# Side chains at a nanobody interface

The starting design is a 120-residue nanobody (VHH) set against a dinitrogenase iron-molybdenum cofactor biosynthesis domain-containing protein from Bacillota. All structures and binding effects described here are computed, not measured.

Target sequence: MRVAIPTKNNRIDPQYSRAAEFTIYEIEIELVKKKEVVPLGKTAIADFLTEQDINAVICGNIRSSARNILRAKRIELTYGVLGEVDDVMIRYLSGERLGDIDENAYWKAGREGE

Starting nanobody: QVQLVESGGGVVQPGRSLRLSCAASGFTSSIAIMGWYRQAPGKQRELVASIFIRDGSINYADSVKGRFTISRDNSKNTMYLQMNSLKPEDTAVYYCATLLGLDGKLESYWGQGTQVTVSS

Backbone model:
């Protein structure tokens, strides 16, 4: 299973559509097999995710039009998430429900020190 | 270097108990997740139980919930799996594994496994 997180300075980039790079985790039975940071380049995000064989995205704010594109590609989406990407991945692996986040959590994602 | 050593496996009759131990050494960073996994003959490796060290939350596979208990010794890097009411379908090689989440790396480490056989 391959999980992608839009990343800025090892933290979730708060705005999915503005991501310049993704951290990609290859997951096997709740453990990380491989981690790499991959720049987006000039590729559209949805095409990039397909090229990288991504099964799931964990991100911050994402517009409904982009959410619909991921749904059509059968990419699982957890959104409204903030923090350091490795901490987020550890919570995801432990079975913590992510993405039950209101507007206040989104605004916190835009601040340093989350 | 991180090393994980399982012990406590064996052959037991159905309904009996076993306690597995995982001794971990060589850590230079914090453990994020500790867990027990198993692989039965002809099956894929599966999660049995895990501990999220940061908040102490514990996950169990549905097939073992209520029968198995994962724990660790706070003063030692030792993890345990208490296996009660053992069934033939619990027969597998049991592995301990850890996820380390410091120094800019997120890496998994595995033990060599210990055999558990439940048969009459």
């Amino acid at each position: 299973m391959r999980v992608a997180i839009p990343t800025k300075n090892n933290r979730i980039d708060p705005q999915y559509s503005r991501a310049a790079e993704f951290t990609i985790y290859e997951i096997e039975i709740e453990l990380v097999k491989k981690k790499e940071v991959v720049p987006l380049g000039k590729t559209a995000i949805a095409d990039f995710l397909t090229e990288q064989d991504i099964n799931a995205v964990i991100c911050g704010n994402i517009r409904s039009s982009a959410r619909n594109i991921l749904r059509a590609k059968r990419i699982e989406l957890t959104y409204g998430v903030l923090g350091e990407v490795d901490d987020v991945m550890i919570r995801y692996l432990s079975g913590e429900r992510l993405g039950d986040i209101d507007e206040n959590a989104y605004w916190k994602a835009g601040r340093e020190g989350e | 270097q991180v090393q994980l050593v399982e012990s406590g496996g064996g052959v037991v009759q159905p309904g009996r108990s076993l306690r597995l131990s995982c001794a971990a050494s060589g850590f230079t960073s914090s453990i994020a997740i500790m867990g027990w996994y198993r692989q039965a003959p002809g099956k894929q490796r599966e999660l049995v139980a895990s501990i999220f060290i940061r908040d102490g939350s514990i996950n169990y596979a549905d097939s073992v919930k209520g029968r198995f208990t994962i724990s660790r010794d706070n003063s030692k890097n030792t993890m345990y799996l208490q296996m009660n009411s053992l069934k033939p379908e619990d027969t597998a090689v049991y592995y301990c594994a850890t996820l380390l989440g410091l120094d800019g790396k997120l890496e998994s480490y595995w033990g060599q496994g210990t055999q558990v056989t439940v048969s009459s």

Residues are numbered sequentially along each chain, not by an antibody scheme. The nanobody's framework residues Tyr37, Arg45, Leu47 and Trp110 cover the target's Ile29, Glu30 and Leu31, where a loop runs into a strand. CDR1 and CDR2 face a target helix bearing Ile90, Arg91 and Ser94. From CDR3, Leu99 rests on target Val32, while Leu106 lies between strands and helix, against Tyr25, Val32, Asp86, Met89 and Ile90.

Each mutant makes one change in the nanobody, starting from the best design so far, and is compared with that design.

## The target strand and the end of the helix

The first mutant carries p.Ser108Tyr in CDR3. The serine lies against target Leu31 and hydrogen-bonds to the backbone of Val32. Predicted binding is weaker, and the starting design stays. The mutant cannot be placed reliably on the target, but a plausible explanation is that a large ring cannot fit where serine reaches the backbone.

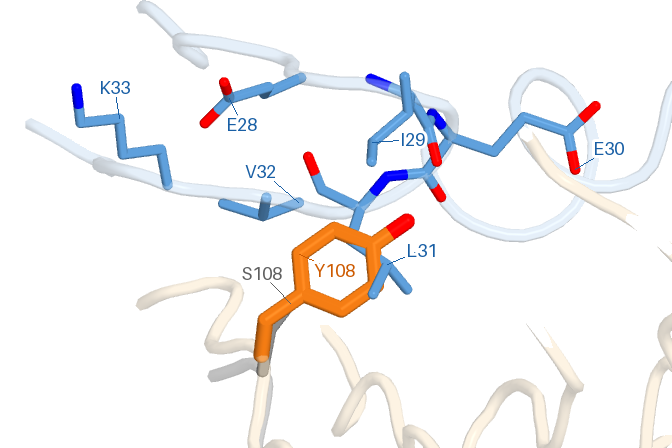
Close-up of p.Ser108Tyr laid onto the earlier pose beside target Leu31 and Val32, with the old side chain gray, the new one orange and target residues blue. In every panel, a dashed line is a polar contact in that particular model; a bond that most other predictions lack is treated as absent in the text.

In CDR2, p.Asn59Lys replaces an asparagine that hydrogen-bonds to the backbone of target Ser94. This mutant is predicted to bind better and becomes the best design so far. Lysine forms a salt bridge with target Glu30 and a hydrogen bond to the backbone of Leu93. Its length and positive charge probably let it pair with the acid while still holding the end of the helix.

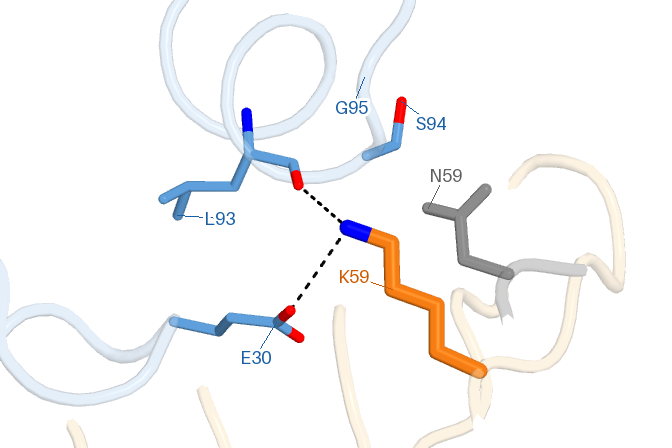
The change p.Asn59Lys with target Glu30, Leu93 and Ser94.

Next, p.Gly104Pro alters a CDR3 glycine whose backbone hydrogen-bonds to target Lys35. The change is expected to reduce affinity and is dropped. Proline makes no lasting target contact, and a hydrogen bond between nanobody Ser50 and target Glu30 also disappears. Proline restricts the backbone and lacks an amide hydrogen, either of which could disturb the loop's hold on Lys35.

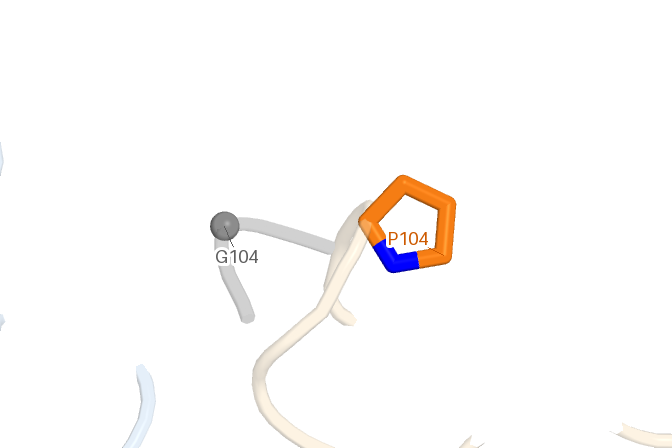
The site of p.Gly104Pro, with the old binder laid onto the new pose.

## CDR1 and CDR2 along the helix

The change p.Ile33Leu falls in CDR1, where isoleucine now contacts target Leu31 and Leu93. Predicted binding is essentially unchanged, so isoleucine remains. Leucine only grazes target Glu30 and Leu31, which suggests that close packing at this position contributes little.

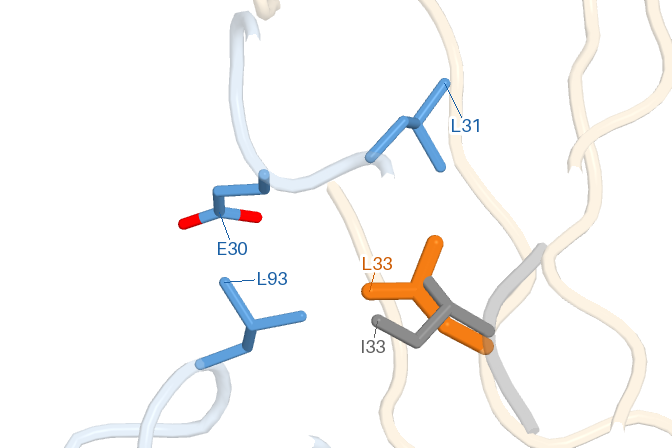
The change p.Ile33Leu near target Glu30, Leu31 and Leu93.

In the best design so far, Phe52 of CDR2 rests on target Leu93 and Ser94. With p.Phe52Leu, the nanobody is predicted to bind worse, and phenylalanine is retained. Leucine reaches Ser94 but not Leu93. Nanobody Ser50 also loses its hydrogen bond to target Glu30, and Arg54 its packing against target Arg91. The broad aromatic ring seems to cover this part of the helix better than a smaller, branched side chain.

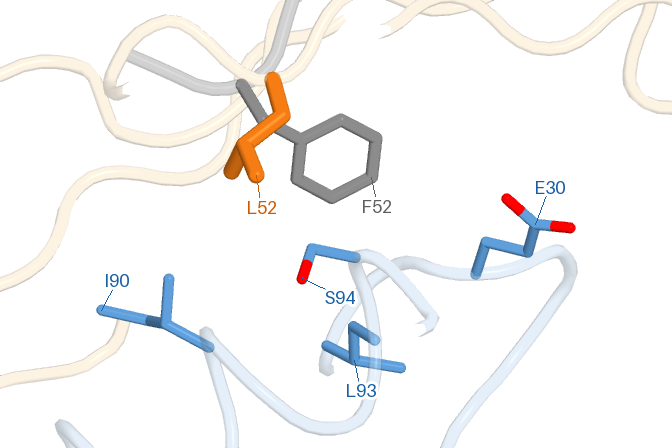
The change p.Phe52Leu facing target Ile90, Leu93 and Ser94.

Nearby, p.Ser57Thr adds a methyl group to a CDR2 residue with no persistent target contact. Predicted binding is stronger, so Thr57 is carried forward with Lys59. Threonine merely brushes target Ser94, while nanobody Ile33 and Leu106 lose contact with target Leu93 and Met89, respectively. These contacts do not explain the gain.

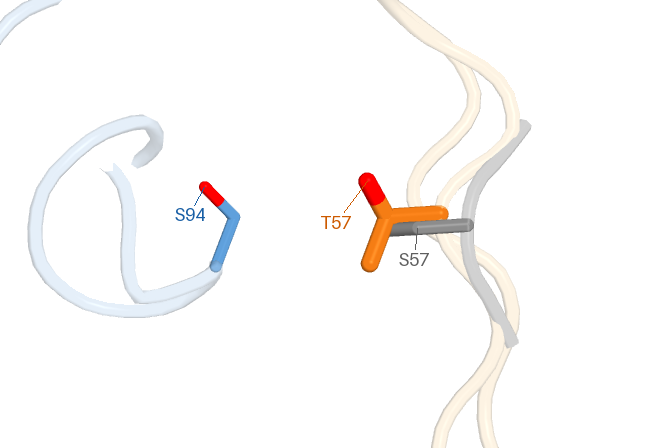
The change p.Ser57Thr beside target Ser94.

## CDR3 across strand and helix

The mutant p.Ser108Lys puts a long, charged side chain in place of the serine that touches target Leu31 and bonds to the Val32 backbone. It is predicted to bind far worse and is set aside. No dependable bound arrangement emerges. Lysine is probably too long to reproduce serine's bond, and its charge may be costly to bury beside hydrophobic residues.

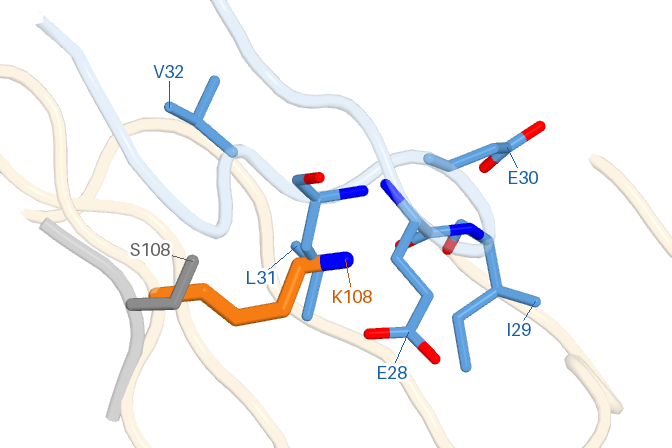
The change p.Ser108Lys laid onto the earlier pose, with target Glu28 through Val32.

Elsewhere in CDR3, p.Gly101Lys gives a side chain to a position that has no regular partner on the target. This change is expected to enhance affinity, and it joins Thr57 and Lys59 in the best design so far. Lys101 forms salt bridges with target Glu84 and Asp87 and lies against Asp86 and Ile90. Nanobody Leu106 also regains target Met89. Lysine appears to suit this patch in two ways: its charged tip complements the acids, and its hydrocarbon stem can cover the isoleucine.

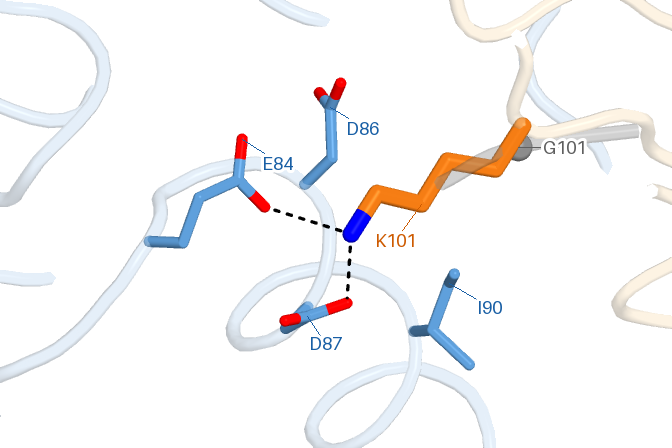
The change p.Gly101Lys among target Glu84, Asp86, Asp87 and Ile90.

On this new background, p.Ser108Tyr is tried again, with the serine still engaging target Leu31 and the Val32 backbone. Predicted binding is far weaker, so serine stays. Once more the mutant's placement is uncertain. The contacts gained elsewhere apparently cannot make up for a bulky ring at the strand.

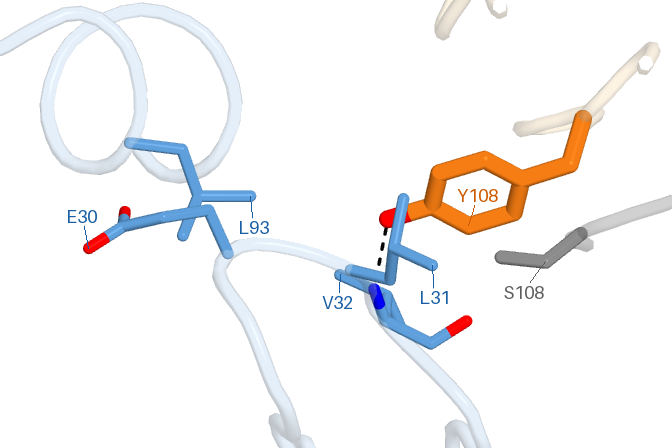
The change p.Ser108Tyr with target Glu30, Leu31, Val32 and Leu93.

With p.Ser108Met, a flexible, uncharged side chain replaces the same serine at Leu31 and Val32. The change is expected to reduce affinity greatly and is not kept. Methionine still touches target Leu31, but the hydrogen bond to Val32 is gone. Nanobody Arg45 also loses target Ile29, and Leu106 loses target Met89. Aromatic, charged and hydrophobic replacements all fare poorly, suggesting that the site needs a small residue able to bond to the backbone.

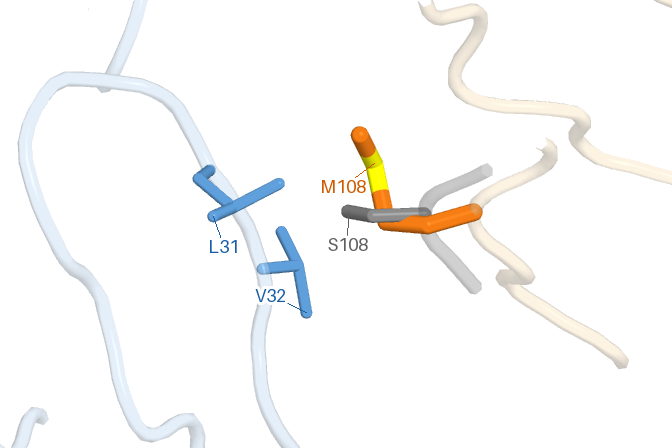
The change p.Ser108Met against target Leu31 and Val32.

## The loops around the helix

The change p.Phe52Leu returns, now alongside Thr57 and Lys101, with the ring still on target Leu93 and Ser94. This mutant is predicted to bind worse and is discarded. Leucine again keeps only Ser94, although nanobody Ile33 picks up target Ile90. Losing Leu93 in both backgrounds supports the idea that the ring's reach matters.

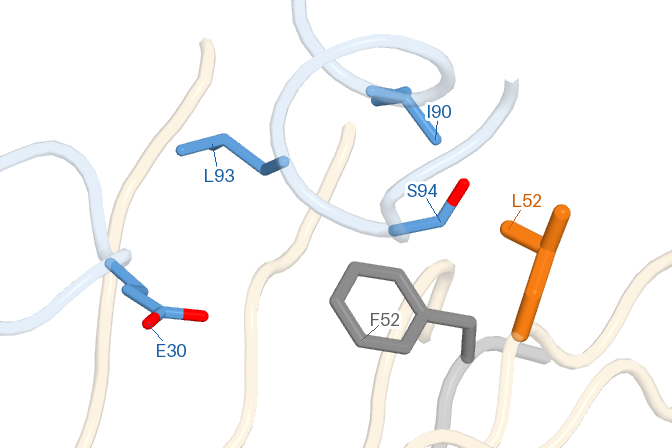
The change p.Phe52Leu with target Glu30, Ile90, Leu93 and Ser94.

In CDR3, p.Gly104Tyr replaces the glycine whose backbone bonds to target Lys35. Predicted binding is about the same, and glycine is kept. Tyrosine preserves that bond and adds contact with target Asn10. Set beside the proline mutant, this suggests that the backbone interaction matters more here than small size.

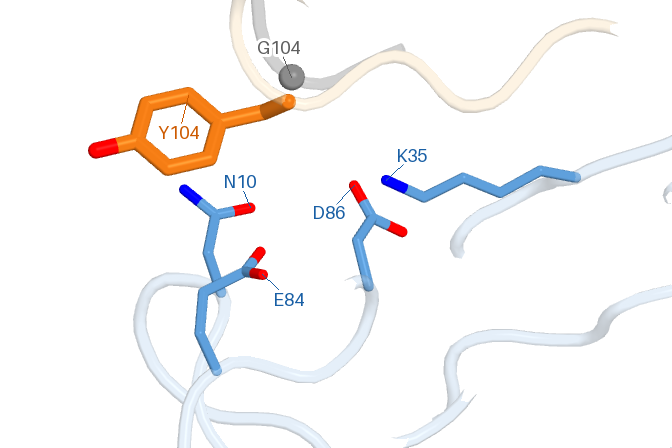
The change p.Gly104Tyr near target Asn10, Lys35, Glu84 and Asp86.

The next mutant, p.Ile53Pro, alters a CDR2 residue that makes no sustained contact with the target. It is predicted to bind about equally well and is not adopted. Proline finds no steady partner either. Nanobody Ile33 gains target Leu31, while Lys59 and Leu106 lose their packing on target Glu30 and Met89, respectively. Proline may be tolerated because this position has no bond to the target to lose.

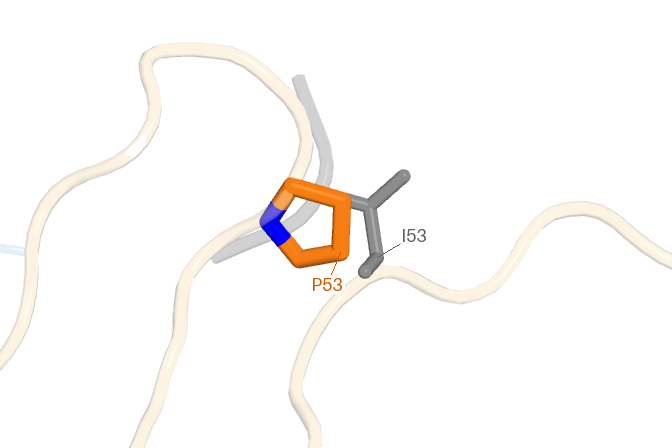
The site of p.Ile53Pro in the nanobody.

At p.Lys105His, the original CDR3 lysine only skims target Asp86. Expected affinity is much the same, leaving lysine in place. Histidine makes glancing contact with target Lys35 and Asp86. Neither side chain seems engaged enough to matter, so being near an acid does not by itself make a lysine useful.

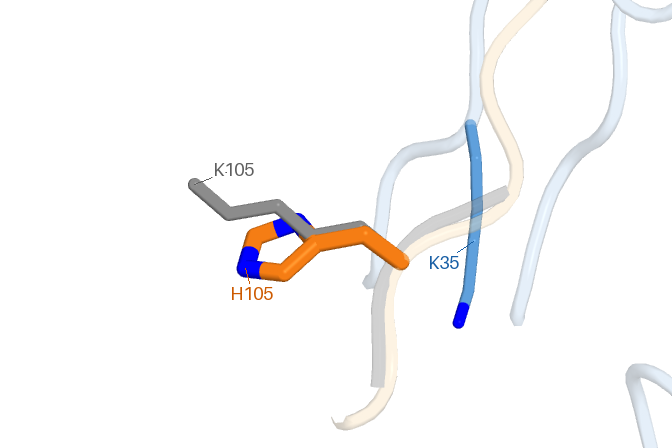
The change p.Lys105His beside target Lys35.

In CDR1, p.Ala32Trp greatly enlarges a side chain that sits on target Ile90. Predicted binding is weaker, and alanine stays. Tryptophan spreads over target Asp86, Asp87 and Ile90, and nanobody Ile33 also reaches Ile90. However, Lys101 trades its salt bridge with target Asp87 for one with Asp86, Gly104 loses its bond to target Lys35, and Leu106 leaves target Met89. The large ring probably gains its contacts by crowding CDR3.

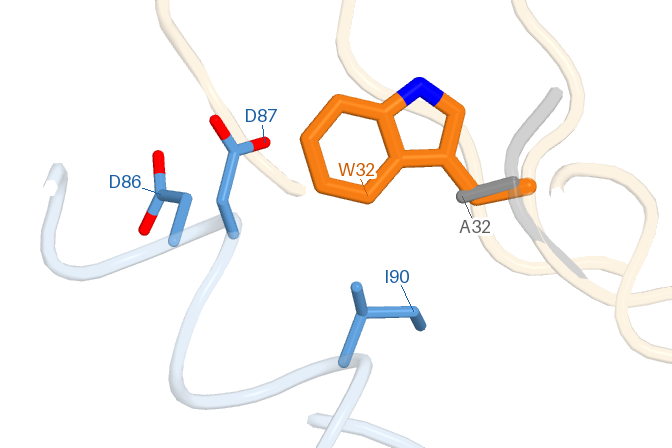
The change p.Ala32Trp facing target Asp86, Asp87 and Ile90.

The change p.Arg54Gln removes a charge from CDR2. The arginine forms a salt bridge with target Glu96 but also lies against the like-charged target Arg91. The mutant is predicted to bind about as well, so arginine remains. Glutamine holds no steady contact, and the lost attraction may roughly cancel the relief from repulsion.

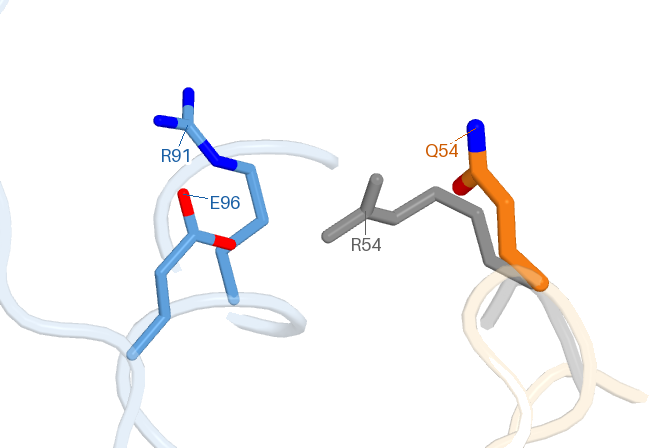
The change p.Arg54Gln with target Arg91 and Glu96.

## What this target wants

The best design overall combines p.Ser57Thr, p.Asn59Lys and p.Gly101Lys. It is predicted to bind far better than the starting design, and its interface is modelled with confidence.

Final nanobody: QVQLVESGGGVVQPGRSLRLSCAASGFTSSIAIMGWYRQAPGKQRELVASIFIRDGTIKYADSVKGRFTISRDNSKNTMYLQMNSLKPEDTAVYYCATLLKLDGKLESYWGQGTQVTVSS

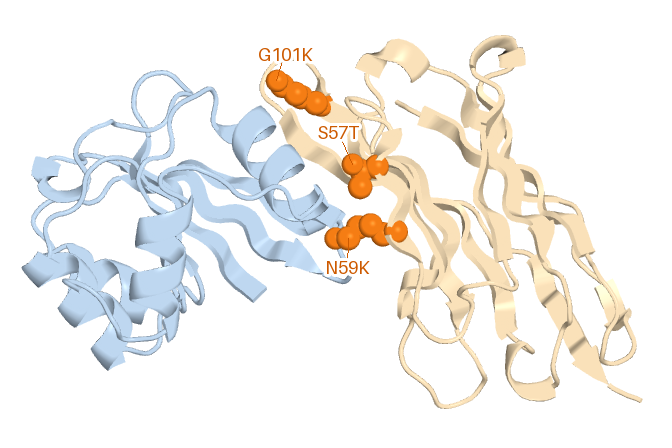
The whole final complex, with the target pale blue, the nanobody pale orange and side chains that differ from the start as orange spheres.

The predictions favor a hydrophobic center flanked by well-placed positive charges. Nanobody Tyr37, Leu99, Leu106 and Trp110 supply much of the central packing, although no mutant tests them. Lysine is favored at position 59, reaching target Glu30, and at 101, reaching target Glu84 and Asp87. Position 108 does best with a small serine bonded to the target strand, and 52 with an aromatic ring on the helix. Threonine is preferred at 57, for reasons the contacts leave unclear.

The changes tried at nanobody positions 33, 53, 54 and 105, and tyrosine at 104, make little predicted difference. The predictions argue against proline at 104, leucine at 52, tryptophan at 32 and, above all, a large side chain at 108. Added bulk is disfavored where it costs an existing backbone hydrogen bond.